The target is a cytoplasmic protein from Myxococcia, possibly a single domain of it: MVVGVCQISLSLPGVTSLKAKRSIVRKVLDRTANRFNVSAAEVGHQDSHRQAVLGFAVVSGDRRHANAMLDSIASFVEGASDAVVMERSTELVSMGDLGGWVD

The starting binder is a nanobody (VHH): QVQLVESGGGLVQPGGSLRLSCAASGFTFSNSVMTWVRQAPGKGPEWIAVIFIGIVITRTDSTKGRFTISRDNAKNTLYLQMTSLKPEDTALYYCAKGDGGGPGGFYRGPGTQVTVSS

Backbone model:
């Protein structure tokens, strides 16, 4: 079993309220969840109208599939709004026994 | 050195509830990917839920929303809240930590037994 995790840091130029920021972030998260079978949430800068950190996680038996999914998600997020991607981090974490675990 | 110790298992009747705990030490708990895995007698291990920061993935086909994973970073403790327990939930339950992508590995504790029977 492999867990792929990704964090995407966003800058929100021209956004002047927390309400406007949260609407944008909710739209991005909802569109991403509708497009991909992925768990997603805002995970940082929740009290800032200028920044957000979005987190994503996938479970797979295949490291290449997990990487490809996370790459596709990151590309989709980059195109989903006027938010600017500042930083992206991705990690694949092995959770052990490949022969006995169910996806 | 990584240590994981599960507790909170026991014998319960169908429809009952349990909260499992996993005490963690020897690593930075707050930024680690943590999971619960169970293994019933004569079966392979089955992942139940994964938590990373505030992101949760729950296996919905076997648990049907009856199980909730959580963590308390101040106590270095992972939890599994189980409700509406069924005989098919009888298993040894493990807390597990990924090894950061290294070959051959995850860390797990010795497990805690959950037995659901009349």
């Amino acid at each position: 079993m492999v867990v792929g995790v990704c964090q995407i840091s966003l800058s929100l130029p021209g956004v002047t309220s927390l309400k406007a920021k949260r609407s944008i972030v909710r739209k991005v998260l909802d569109r991403t969840a509708n497009r991909f079978n992925v768990s997603a949430a805002e995970v940082g800068h929740q009290d800032s109208h200028r920044q957000a950190v979005l987190g994503f996680a996938v479970v797979s038996g295949d490291r290449r599939h997990a990487n490809a999914m996370l790459d596709s998600i990151a590309s989709f997020v980059e195109g989903a709004s006027d938010a600017v991607v500042m930083e992206r981090s991705t990690e694949l974490v092995s959770m052990g026994d490949l022969g006995g675990w169910v996806d | 050195q990584v240590q994981l110790v599960e507790s909170g298992g026991g014998l319960v009747q169908p429809g009952g509830s349990l909260r499992l705990s996993c005490a963690a030490s020897g690593f930075t708990f707050s930024n680690s990917v943590m999971t619960w895995v169970r293994q019933a007698p004569g079966k392979g291990p089955e992942w139940i839920a994964v938590i990373f920061i505030g992101i949760v993935i729950t296996r919905t086909d076997s648990t049907k929303g009856r199980f909730t994973i959580s963590r308390d970073n101040a106590k270095n403790t992972l939890y599994l809240q189980m409700t509406s327990l069924k005989p098919e939930d009888t298993a040894l339950y493990y807390c597990a930590k990924g090894d950061g992508g290294g070959p051959g590995g995850f860390y797990r504790g010795p497990g805690t037994q959950v037995t659901v029977s009349s």

The site is a largely hydrophobic surface made mostly of strands. The binder's CDR2 lies over target V3, V5, Q7, S39, V43 and G55 to V59, while CDR1, CDR3 and the framework add contacts that include target V93, M95 and W101. All structures and binding effects here are computed, not measured. Numbering is sequential along each chain, and mutated residues are always the binder's. Each variant is made from, and compared with, the working design, the best one so far.

V33W enlarges a CDR1 valine that rests on target V5 and V93. With this mutation, engagement with the target is predicted to be severely impaired. No reliable bound arrangement emerges, probably because the indole is too large for the space.

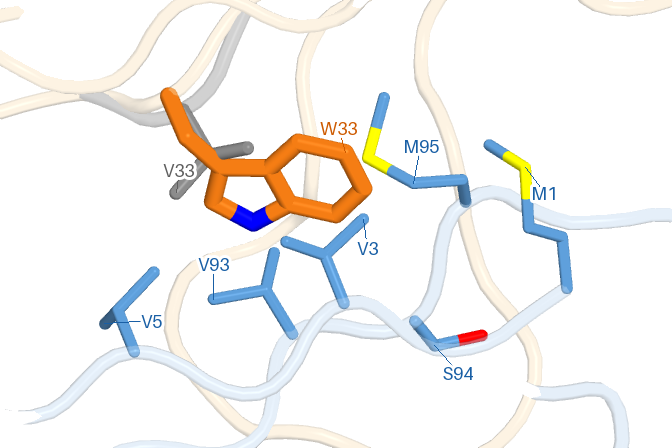
V33W (old side chain gray, new orange), overlaid on the earlier pose near target V3, V5 and V93 (blue). Only one of the repeated predictions is pictured each time, with dashes for its possible hydrogen bonds; the text follows the consensus of the predictions, so the two can differ.

V50T+I57F+G105H changes V50, on target V3; I57, on target A57, V58 and V59; and G105, which has no stable partner. The predicted change in binding is a decrease. The binder's placement becomes uncertain; added polarity at 50 or bulk at 57 may disturb the hydrophobic fit.

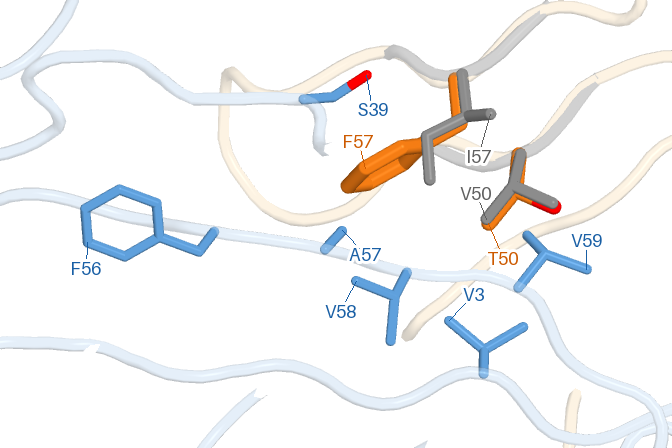
I57F and V50T, overlaid on the earlier pose near target V3, A57 and V59.

V50K+V56Y+G101N+G105F again replaces V50 and G105, along with V56, whose backbone hydrogen-bonds to target S39, and G101, which grazes target L92. The variant is expected to lose much of its affinity. It finds no convincing pose, and burying a lysine against target V3 is one plausible cause.

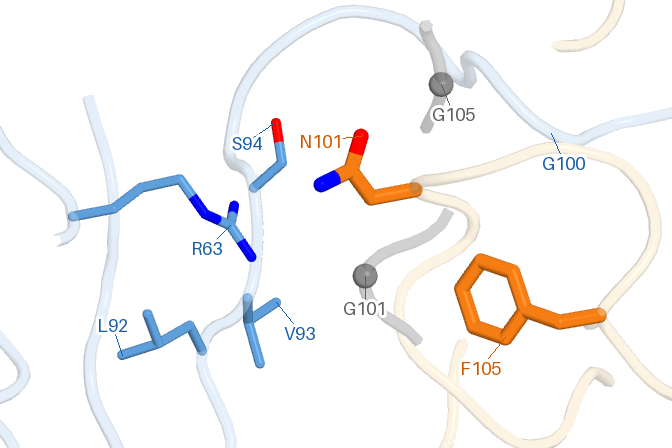
G101N and G105F, with target L92, V93 and S94.

I55N puts an amide where isoleucine lies against target S39, G55 and F56. In the prediction, it renders the binder far weaker. The complex is no longer well defined. Since the two side chains are similar in size, the position probably needs nonpolar character.

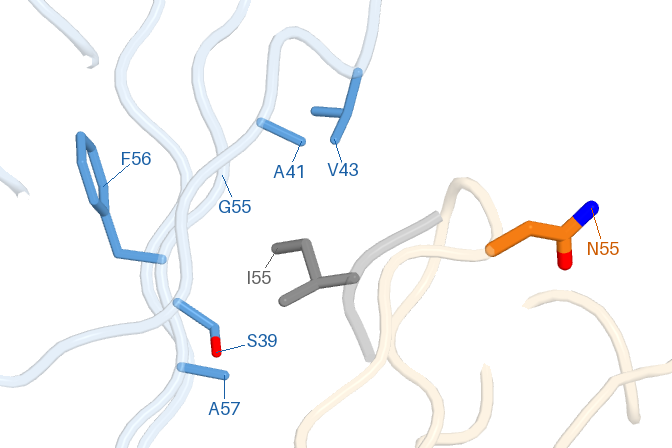
I55N, overlaid on the earlier pose near target S39, G55 and F56.

I55Y+R59H+G105L+F106N alters the same isoleucine, two residues without regular contacts, and F106, which sits on target M95 and W101. If the binder takes these on, its modelled engagement is impaired. New contacts cannot be trusted, but two hydrophobic contact residues have become more polar, which may explain the loss.

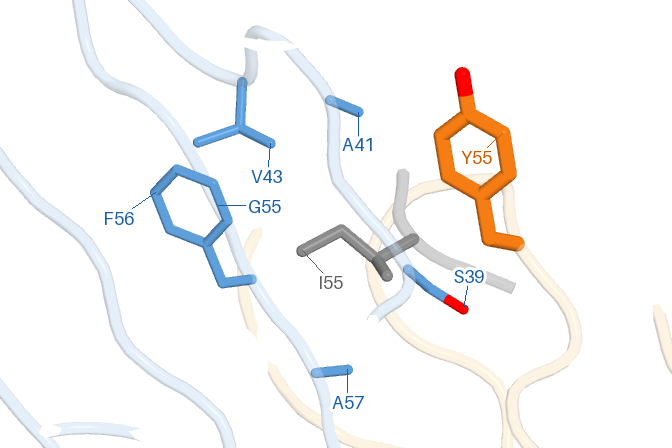
I55Y, with target S39, G55 and F56.

F52W enlarges the CDR2 ring lying on target V5 and Q7. The computed effect is an increase in binding, and this becomes the working design. W52 keeps both partners and adds target C6, although binder V37 and F106 let go of target W101. The broader ring probably covers the strand more fully.

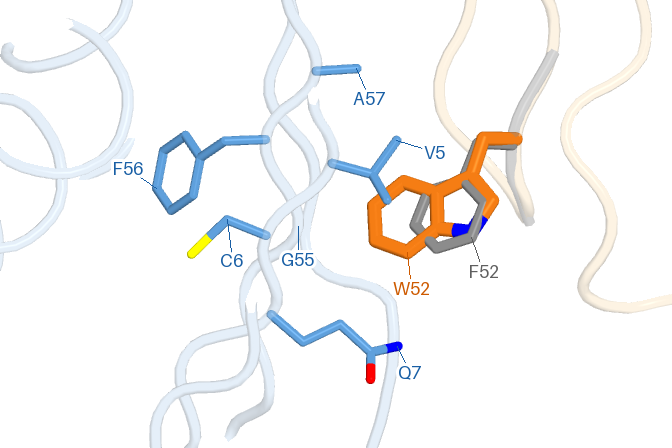
F52W, with target V5, C6 and Q7.

I53W+I57T+G98I+G105A changes I53, on target V43; I57, on target A57 to V59; and two glycines that skim the area around target S94. The variant is predicted to lose affinity sharply. The binder shifts, W53 stays on target V43, and I98 meets target V93 and M95, but T57 retains only target V59. Thinner packing at 57 may contribute.

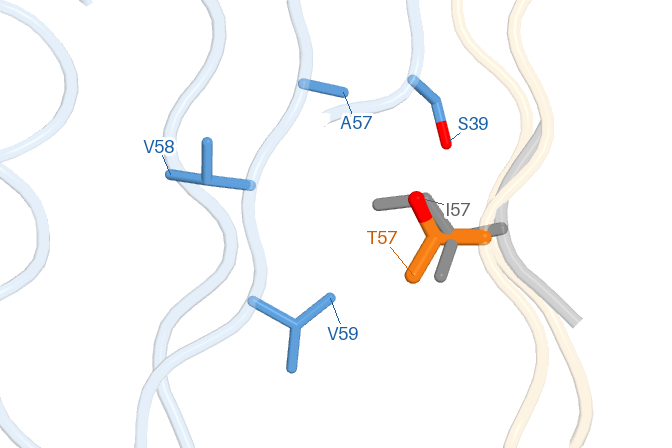
I57T, with target A57, V58 and V59.

I55D+I57L+K97A replaces both isoleucines over target G55 to V59, plus a lysine that brushes target M95. These mutations are expected to render binding far weaker. No dependable pose remains, and the cost of burying an aspartate at 55 would fit the result for I55N.

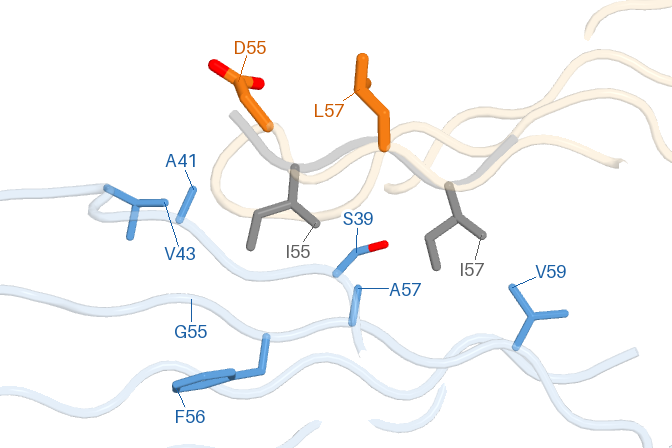
I55D and I57L, overlaid on the earlier pose near target S39, F56 and V59.

W52F+I57L+G100S+F106L reverts W52, on target V5 to Q7, and changes I57, on target A57 to V59; G100, near target E91; and F106, now on target M95 and G96. Predicted engagement is impaired. In a shifted pose, L57 trades target A57 for S39, S100 meets target E91, and L106 sits on target M95 and W101. F52 loses target C6, so undoing the earlier gain is a likely factor.

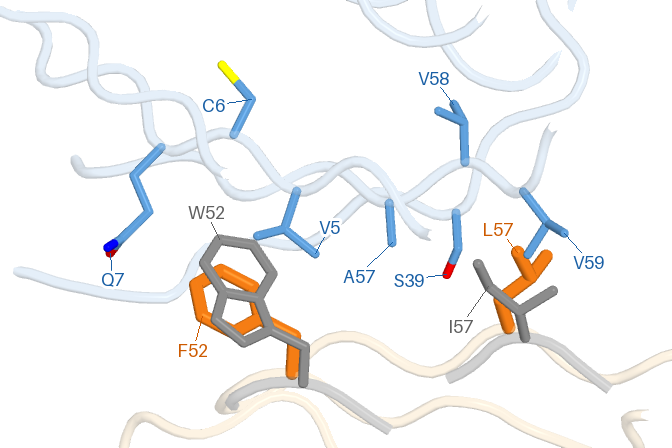
W52F and I57L, with target V5, C6, Q7 and V59.

I53G+V56T+G105Y+F106M removes the side chain on target V43 and alters residues beside target S39, S94 and M95. The modelled change in binding is a large decrease. The binder moves: T56 keeps its backbone bond and M106 contacts target M95 and W101, but G53 has no lasting partner and binder I55 leaves target S39. Uncovering target V43 may be part of the cost.

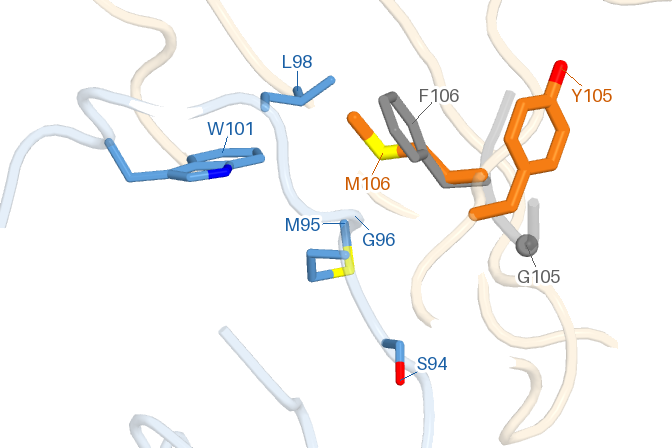
F106M and G105Y, with target S94, M95 and W101.

V56P+I57T+D99Y+G105S changes I57 and G105 again, plus V56 and D99, whose backbones bond to target S39 and S94 respectively. The variant is predicted to lose a great deal of affinity. It cannot be placed with confidence. Proline, which lacks a backbone NH, may disrupt CDR2, and threonine offers less nonpolar surface at 57.

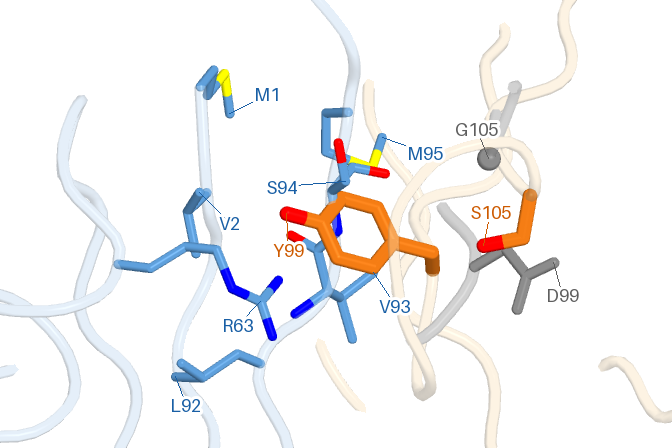
D99Y and G105S, overlaid on the earlier pose near target V93, S94 and M95.

G54S+G98L+G100L+F106M adds side chains to glycines in light contact with target A41 and E91 to M95, and replaces the ring on target M95 and G96. It leaves predicted binding about the same. The pose shifts, both leucines settle on target V93 and nearby residues, and M106 gains a backbone bond to target V102. These gains may be offset as binder V33 loses its packing and D99 its backbone bond.

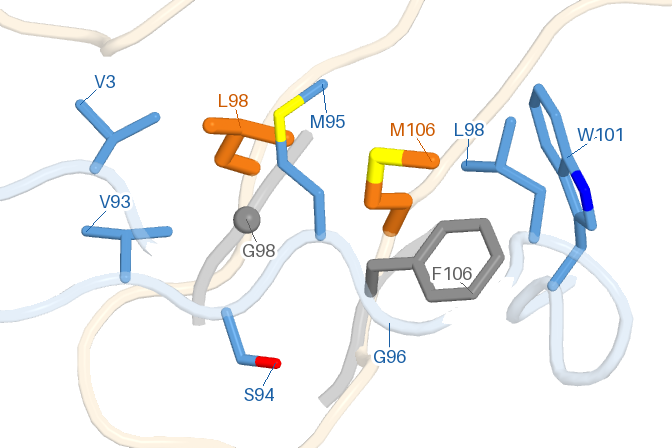
F106M and G98L, with target V93, M95 and W101.

V33M+W52D+G54V changes V33, now on target V3 and V93; W52, on target V5 to Q7; and G54, at the edge of target A41. With these, engagement is expected to be greatly impaired. No clear pose results. Exchanging the large ring for a small charged group is the likeliest cause, though it is not tested alone.

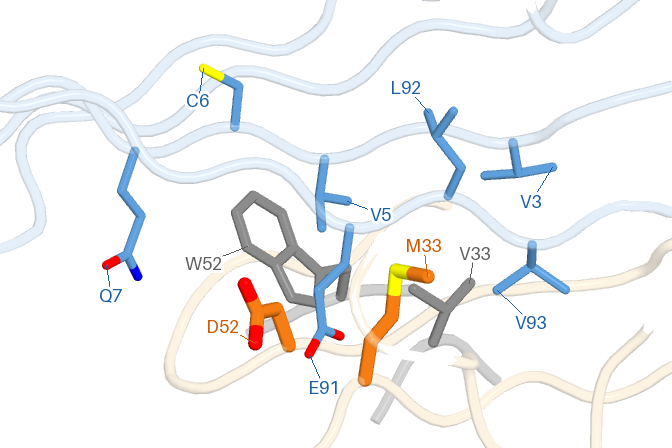
V33M and W52D, with target V3, V5, Q7 and V93.

D99G strips the side chain from the residue whose backbone pairs with target S94. The computed change in binding is essentially none. G99 only grazes target V93 and S94, while binder V37 and F106 regain target W101. The backbone bond seems dispensable, or its loss is compensated.

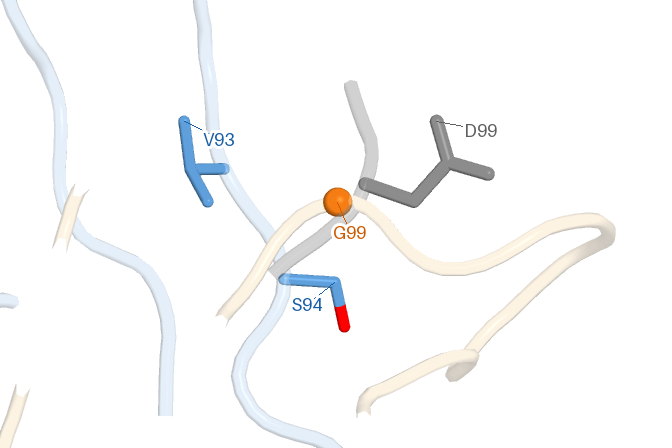
D99G, with target V93 and S94.

G98N adds an amide where glycine lightly meets target V93, S94 and M95. The variant is predicted to lose affinity. N98 rests on target V93, and binder D99 loses its backbone bond. That loss is tolerated in D99G, so a polar group against a nonpolar surface may be the better explanation.

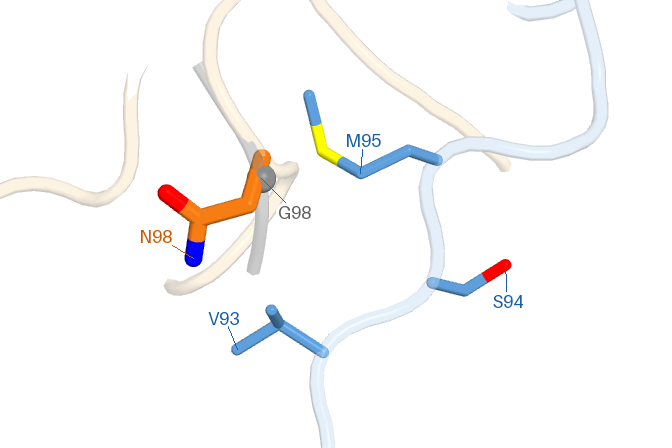
G98N, with target V93, S94 and M95.

V56I lengthens the residue that bonds to target S39 through its backbone. In the model, it renders the binder neither stronger nor weaker, and the working design keeps valine. The bond persists and no contact is added, suggesting that the side chain faces away from the target.

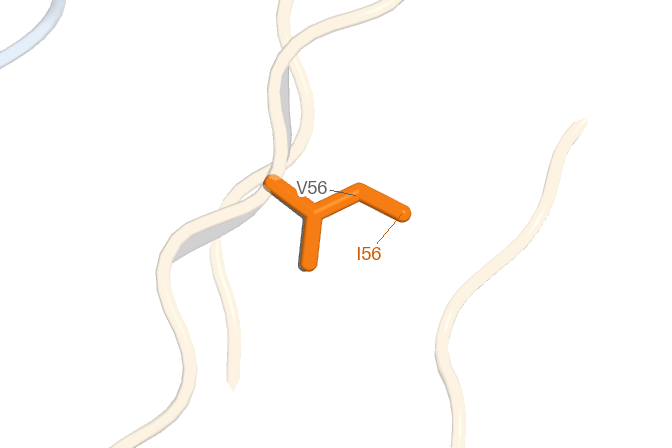
V56I, with no target residue near enough to draw.

I53L+G54V+Y107R changes I53, on target V43; G54, just touching target A41; and Y107, which has no consistent partner. Predicted engagement is enhanced, and all three mutations join the working design. L53 holds target V43, V54 skims target A41 to V43, and R107 stays free. Binder D99 gains packing and a hydrogen bond at target S94. The fit may improve indirectly, but the contacts single out no mutation.

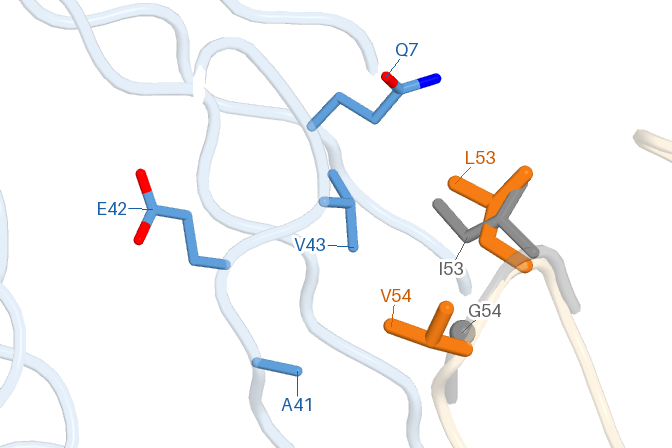
I53L and G54V, with target Q7, A41 and V43.

V33I+G100S+G102R+F106L changes V33, on target V3 and V93; G100, grazing target E91; the unengaged G102; and F106, on target M95 and G96. The predicted change is an increase, and all four are carried forward. I33 spans target V5, E91 and V93, S100 hydrogen-bonds to target E91, L106 lies on target M95 and W101, and R102 remains free. The new contacts apparently outweigh the loss of backbone bonds at binder V56 and D99, though no single mutation can be credited.

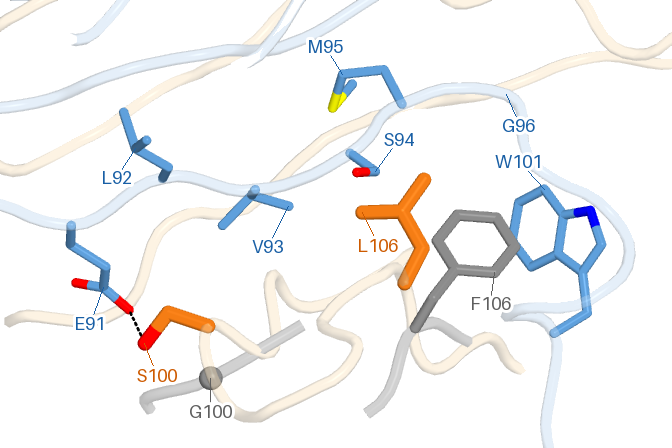
F106L and G100S, with target E91, M95 and W101.

T58H replaces a CDR2 threonine with no regular target contact. The variant is expected to lose affinity heavily. H58 brushes target M1 and V59, while binder W47, V50 and I55 lose target V59, V3 and F56 respectively. The larger side chain may unsettle its neighbors' packing.

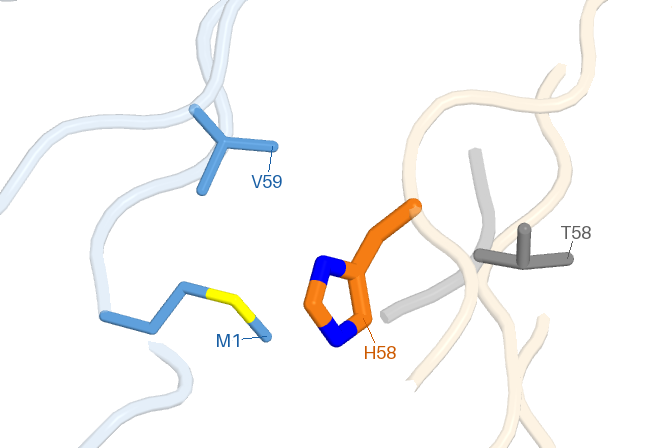
T58H, with target M1 and V59.

The best design overall carries V33I+F52W+I53L+G54V+G100S+G102R+F106L+Y107R and is predicted to bind far better than the start, with a confidently modelled interface: QVQLVESGGGLVQPGGSLRLSCAASGFTFSNSIMTWVRQAPGKGPEWIAVIWLVIVITRTDSTKGRFTISRDNAKNTLYLQMTSLKPEDTALYYCAKGDSGRPGGLRRGPGTQVTVSS

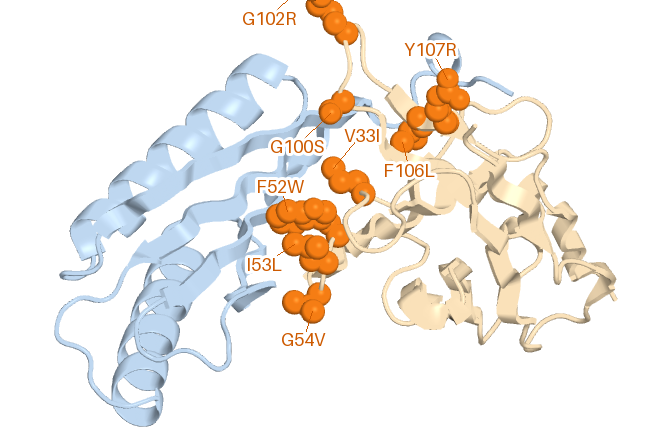
The whole final complex, with the target pale blue, the binder pale orange and the side chains that differ from the start as orange spheres.

The predictions favor a closely fitted hydrophobic face centered on CDR2: tryptophan at 52 over target V5 and Q7, an aliphatic residue at 53 on target V43, and isoleucines at 55 and 57 along target G55 to V59. Single mutations support the choices at 52 and 55, while 53 and 57 are inferred from combinations. Binder W47 and V50 extend this face, with a medium-sized branched residue at 33 and a hydrophobic one at 106 covering target V93, M95 and W101. Polar groups fit where they have partners: in the final model, binder S100 bonds to target E91 and binder R107 forms a salt bridge with target D103.

The predictions disfavor tryptophan at 33, asparagine at 55 or 98, and histidine at 58. Combinations that put a charge at 50, 52 or 55, glycine at 53 or threonine at 57 also fare poorly. Preserving the nonpolar fit appears to matter more than keeping the backbone bonds at 56 and 99.